Mutations in a nanobody modelled against the flagellar protein FlgN

The target, FlgN from a PVC group bacterium: MNTAEFLSSLAVELGDYLEVCGRAYQLVQEENRYLNSSSPRDAYSKSEERKELLERVSGAMVRIKAHKALWAKIPAGERVKHMNISQLIKQNMDLIMKTVMLDRENEKLMLKHGMVPPDRLPSSAQNNPGAVAGMYQRNQPGG

The starting nanobody: QVQLQESGGGLVQPGGSLRLSCAASGTIISEAVMGWYRQAPGKERELVASIGFSGSTYYAESVEGRFTISRDNVKNTLYLQMNSLKPEDTAMYYCRDFSRTSWGQGTQVTVSS

Structure prediction before any mutation:
Amino acid sequence: MNTAEFLSSLAVELGDYLEVCGRAYQLVQEENRYLNSSSPRDAYSKSEERKELLERVSGAMVRIKAHKALWAKIPAGERVKHMNISQLIKQNMDLIMKTVMLDRENEKLMLKHGMVPPDRLPSSAQNNPGAVAGMYQRNQPGG
Amino acid sequence: QVQLQESGGGLVQPGGSLRLSCAASGTIISEAVMGWYRQAPGKERELVASIGFSGSTYYAESVEGRFTISRDNVKNTLYLQMNSLKPEDTAMYYCRDFSRTSWGQGTQVTVSS
């Protein structure tokens, strides 16, 4: 697969991940609303959907990490021609970061209510979209 | 509930311009990743442009330099400015909040001589 084919395929894949990551963020926000309500145990009402979405987000995080490694191997002169990809990566990572941070807040709220937190998304500095996005934005040639 | 209403489509000659609008309610567009998709007859739906929380913008290669995504946070409205339109831009255009599972009606853009 040549670089142009790789980047075109990557853009499609990253667009699909915006859908998955956006849905996960909305779900975690919905859980947060329940946890701050008079009926915090209603946060469990979406547990089947949560399980499916978090598996898909975890898969997306793995794939994005692999793509970042491949992206870093592309010569800088070639990367500057495709800086639109870095923006799409940043958008995905921003969604993931907000989701993970809010999910951690929900875990604290659940424990405070005597609830059992479900499995949660992986956390780490390597999933920090701000650091990744900053790198790609610095190489953006003006639009 | 999130509601997105697209408008601004129409018939235009090649080289012309249109501005699509998407009025949003039930979501704050500055706190979401928003985008525009298009679907031409017989083709798969494609992401044309998107704008993130920090104002980062993505454009498909086919529209780069001709289209501009933007938002008005006061009016809670997303825009797509389309310049130098070509016949291959003919499609139904959809405003998208990536947290939604359903698609709206869209707005038709037809570029024809």

Both chains are numbered sequentially, without an antibody numbering scheme. All structures and binding effects described here were computed, not measured.

The site was mostly helical and involved two stretches of the target, G15 to Q29 and K81 to K98. The nanobody's CDR3 and framework residue Y37 faced the first, around target E19. CDR2 lay along the second, around target Q91, where V33 of CDR1 also made contact. Each variant was built on the working design, the best found up to that point, and compared with it.

1. S99→R changed a CDR3 serine that only grazed target G22 and Q26. The predicted effect was much weaker binding, and the starting sequence remained the working design. The variant could not be placed reliably on the target, so its contacts are unknown. A long, positive side chain may have been hard to fit against this helix, close to target R23.

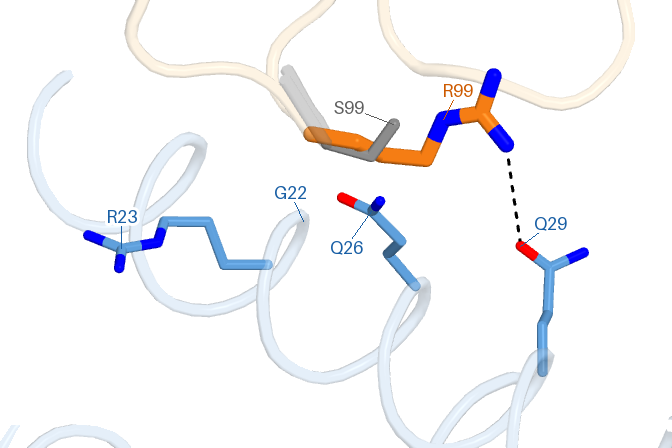
S99→R near target G22, R23, Q26 and Q29, with the old side chain gray, the new one orange and target residues blue. Throughout, dashed lines are the polar contacts of just the one model drawn; some don't hold up in repeat predictions, and the text doesn't count them.

2. F53→N/S56→Y altered CDR2, where F53 rested against target D94, L95 and K98, and S56 touched K90 and hydrogen-bonded to Q91. The pair was predicted to make a far poorer binder and was dropped. Again no dependable pose emerged. Losing the aromatic surface at 53 or crowding position 56 could each have been responsible.

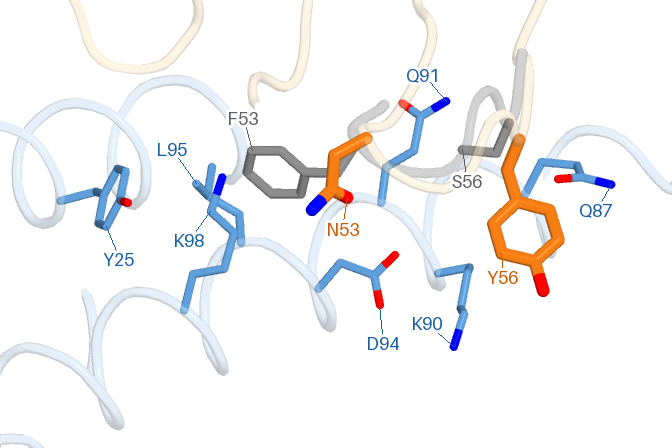
F53→N/S56→Y with target K90, Q91, D94, L95 and K98.

3. Y58→G/S99→A removed a CDR2 tyrosine lying on target N84 and L88 and trimmed the serine beside G22 and Q26. Modelled binding fell sharply, so the starting design stayed. The binding mode was uncertain. Uncovering the hydrophobic L88 seemed the more obvious cost, although the two mutations could not be separated.

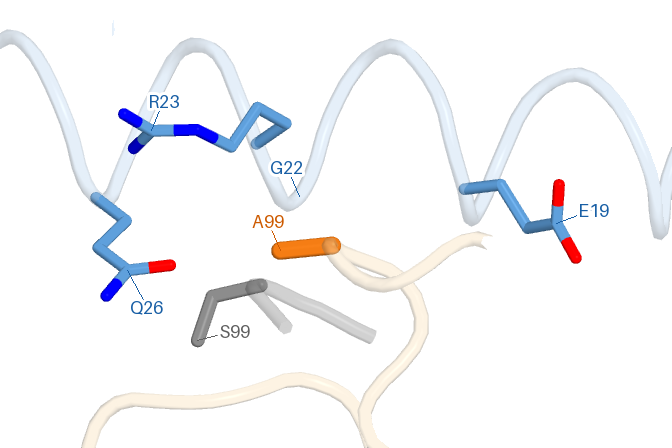
The S99→A mutation with target E19, G22, R23 and Q26.

4. S54→E/R100→Q replaced a CDR2 serine at the edge of target K90 and D94 and a CDR3 arginine with no stable contact. The predicted effect was stronger binding, and this became the working design. E54 formed a salt bridge with K90, Q100 brushed target R23, and binder S56 settled against Q87. The new charge pair probably helped, but so might removing a positive charge near R23.

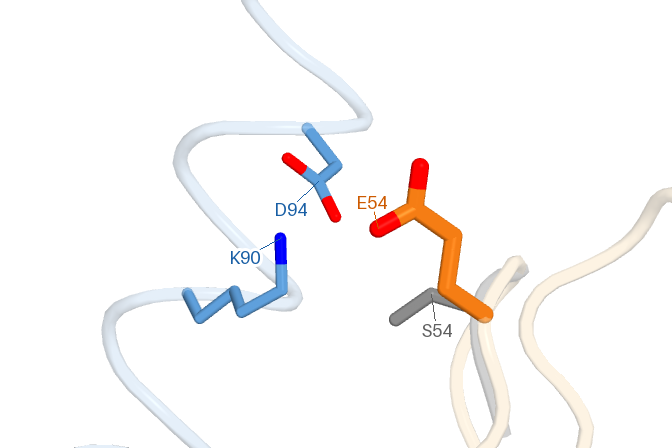
S54→E with target K90 and D94.

5. E54→G/Y58→N changed the glutamate paired with target K90 and the tyrosine covering N84 and L88. The prediction was a far poorer binder, and neither mutation was kept. G54 made no lasting contact, while N58 still reached N84 and L88. Binder V33 lost its packing on Q91, and S56 its packing on Q87. The missing salt bridge and a smaller, more polar cover for L88 were both plausible costs.

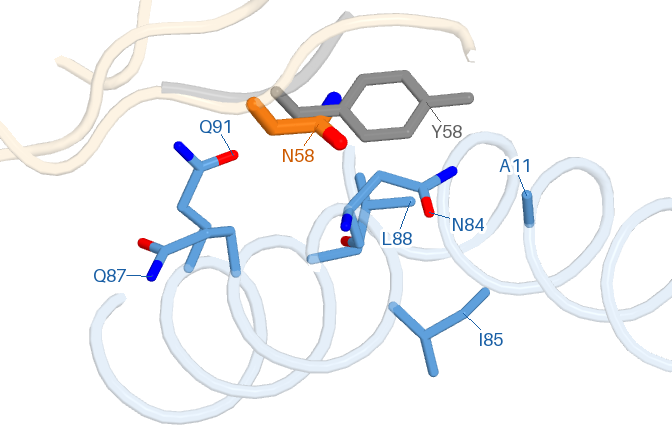
The Y58→N mutation with target N84, Q87, L88 and Q91.

6. R96→Y/S99→N altered the CDR3 arginine salt-bridged to target E19 and the serine skimming G22 and Q26. Computed binding was reduced, leaving the working design as it was. Y96 found no steady partner. N99 packed against target Y25, binder V33 reached L18, and the backbone of binder E31 bonded to K98. These gains apparently did not offset losing the salt bridge and bringing binder E54 near the similarly charged D94.

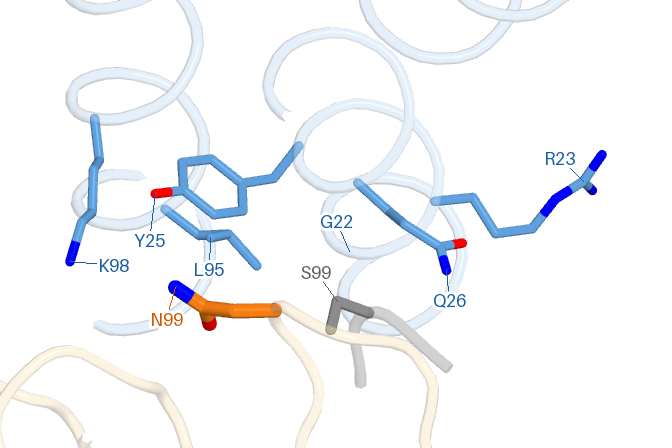
The S99→N mutation with target G22, R23, Y25 and Q26.

7. R96→T/S99→A put smaller residues at the same two positions, one paired with target E19 and the other just reaching G22 and Q26. The modelled effect was much weaker binding, and the variant was discarded. A99 touched as lightly as serine had, while T96 held no contact. Framework R45 took over the salt bridge to E19, but binder V33 and S56 lost interactions with Q91. Together, the two replacements of R96 suggested that this arginine mattered, though neither tested it alone.

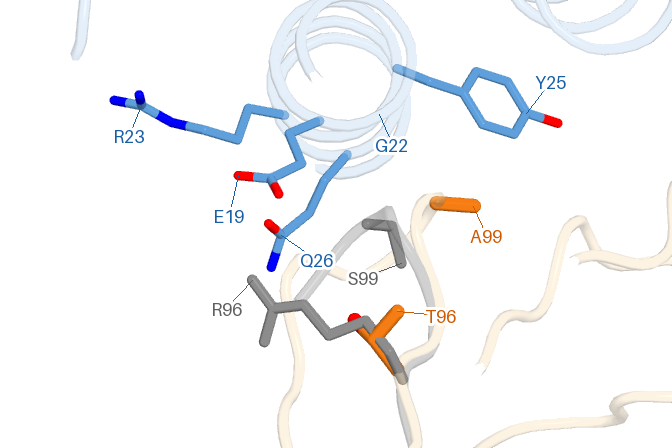
R96→T/S99→A with target E19, G22, R23, Y25 and Q26.

8. S99→G removed the side chain that lay lightly against target G22 and Q26. It was predicted to give a better binder and was carried forward. The G99 backbone hydrogen-bonded to E19, binder D97 gained a hydrogen bond to Q26, and F53 extended onto Y25. Binder S56 traded Q87 for K90. Glycine's small size and backbone freedom probably let CDR3 sit more snugly against the helix.

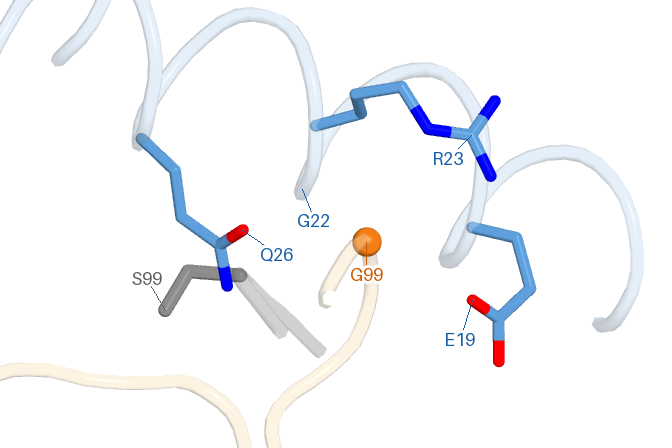
S99→G with target E19, G22, R23 and Q26.

9. S56→D put an acid in place of the serine that touched target K90 and hydrogen-bonded to Q91. It did essentially nothing to predicted binding and was not adopted. D56 preserved those interactions, and binder E54 renewed its salt bridge to K90. However, D56 also sat near target D94, so attraction and repulsion may have cancelled.

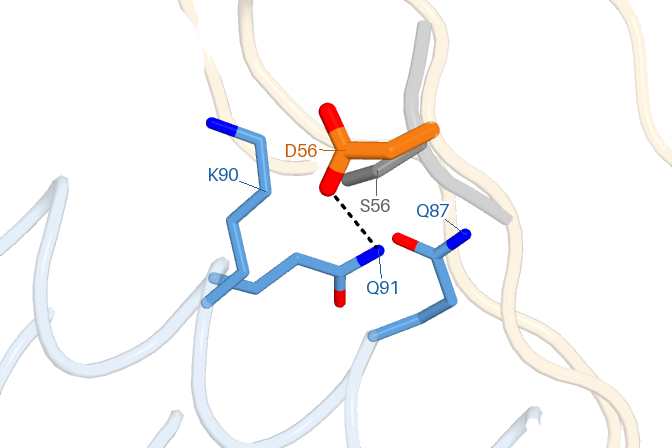
S56→D with target Q87, K90 and Q91.

10. D97→E lengthened a CDR3 residue that bonded to target Q26 through both backbone and side chain. Binding was expected to be neither stronger nor weaker, so D97 stayed. E97 kept the side-chain hydrogen bond but lost the backbone one, apparently at little cost.

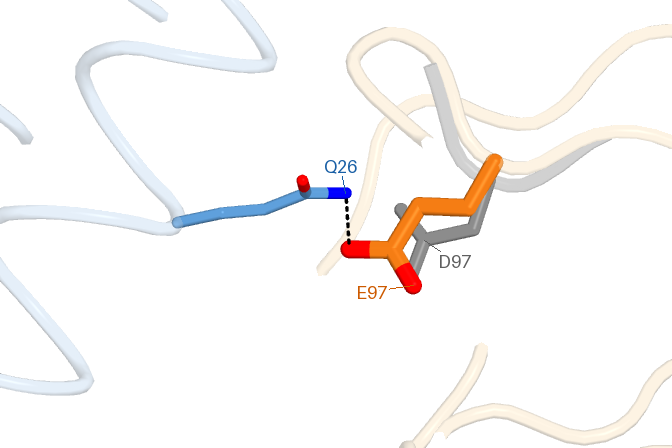
D97→E with target Q26.

11. G52→L/F53→L changed a CDR2 glycine barely reaching target Q91 and the phenylalanine spanning Y25, D94, L95 and K98. The modelled result was a poorer binder, and both mutations were dropped. L52 packed against Q91, but L53 retained only Y25. Binder V33, S56 and Y59 lost contacts with Q91, K90 and N84 respectively, while binder E31 gained a backbone bond to Q29. Added bulk at 52 may have shifted the pose, or leucine may have been too small to replace the ring.

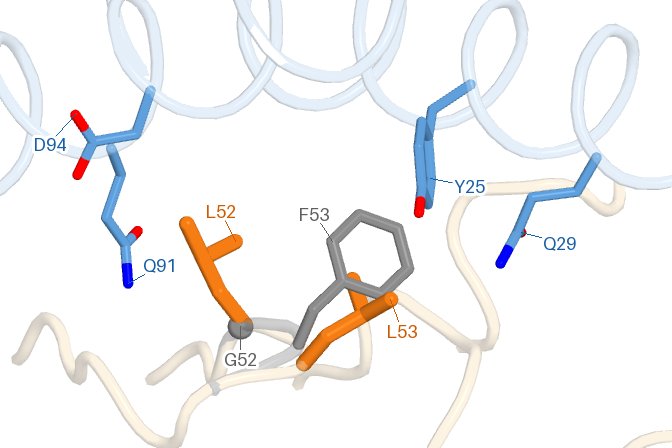
G52→L/F53→L with target Y25, Q29, Q91 and D94, the old binder laid onto the new pose.

12. S56→I/G99→V placed branched hydrophobic residues where serine met target K90 and Q91 and where glycine's backbone bonded to E19. Predicted binding dropped steeply, and the working design was retained. I56 packed on Q87 and K90 and kept its backbone bond to Q91, but could not supply the side-chain one. V99 lay against Y25 and Q26 without bonding to E19, and binder D97 and F98 lost hydrogen bonds to Q26. The extra packing seemed a poor exchange for these polar interactions.

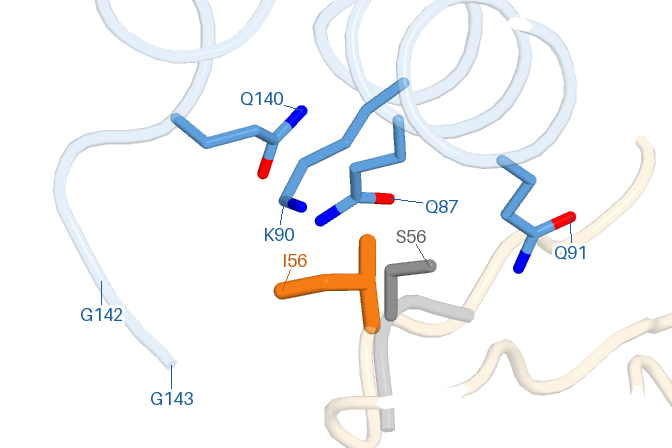
The S56→I mutation with target Q87, K90 and Q91.

13. S56→D/Y58→M revisited the serine at target K90 and Q91 and the tyrosine on N84 and L88. The computed effect was stronger binding, making this the new working design. D56 behaved as before, and binder E54 paired with K90, although both acids lay near D94. M58 covered Q87 as well as N84 and L88, while binder Y59 lost its backbone bond to N84. Since S56→D alone had been neutral, the gain probably came from the flexible, hydrophobic methionine, by itself or in concert with D56.

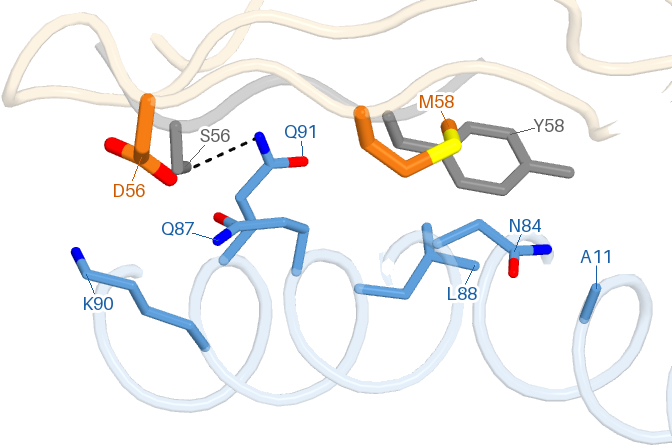
S56→D/Y58→M with target N84, Q87, L88, K90 and Q91.

14. D97→S shortened the CDR3 residue hydrogen-bonded to target Q26. The binder was predicted to be about as good as before, and the mutation was not kept. S97 only grazed Q26, suggesting that this hydrogen bond contributed little.

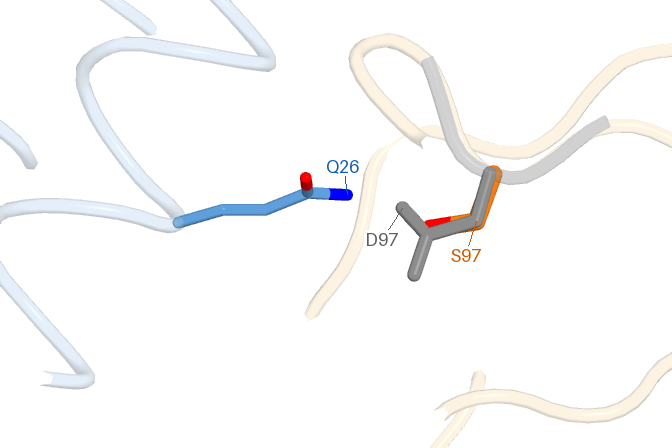
D97→S with target Q26.

15. E54→I/F98→Y replaced the glutamate bridging to target K90 and a CDR3 phenylalanine that packed on L18 and E19 and bonded through its backbone to Q26. Computed binding declined, so the working design stood. I54 scarcely reached K90, and Y98 kept the packing but not the backbone bond. Binder D56 and D97 also lost side-chain hydrogen bonds to Q91 and Q26. Either the missing charge or the added hydroxyl could have been at fault.

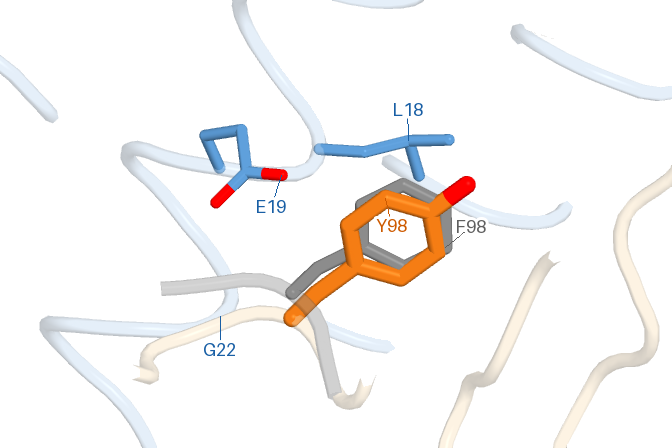
The F98→Y mutation with target L18, E19 and G22.

The best design overall was variant 13, carrying S54→E/S56→D/Y58→M/S99→G/R100→Q. It was predicted to bind far better than the start, with a confidently modelled interface.

Its sequence: QVQLQESGGGLVQPGGSLRLSCAASGTIISEAVMGWYRQAPGKERELVASIGFEGDTMYAESVEGRFTISRDNVKNTLYLQMNSLKPEDTAMYYCRDFGQTSWGQGTQVTVSS

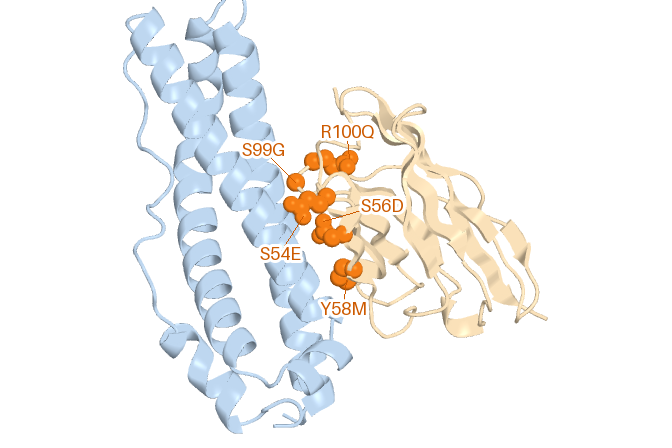
The final complex, with the target pale blue, the binder pale orange and side chains that differ from the start as orange spheres.

On the target's first stretch, the predictions favored a binder organized around E19, with R96 supplying a salt bridge, Y37 a hydrogen bond and F98 packing over L18 and E19. Glycine was preferred at binder position 99, where its backbone bonded to E19 and R23 in the final model. Position 97 was tolerant, accepting aspartate, glutamate or serine.

On the second stretch, they favored an acid at binder position 54 for target K90, a small hydrogen-bonding residue at 56 to join S50 at Q91, and methionine at 58 over N84, Q87 and L88. The aromatic F53 spanned both stretches, and V33 covered Q91 and L95.

The clearest thing to avoid was arginine at 99. On the less certain evidence of paired mutations, the predictions also disfavored replacing R96, F53 or E54, adding bulk at 52 or 56, and putting glycine or asparagine at 58.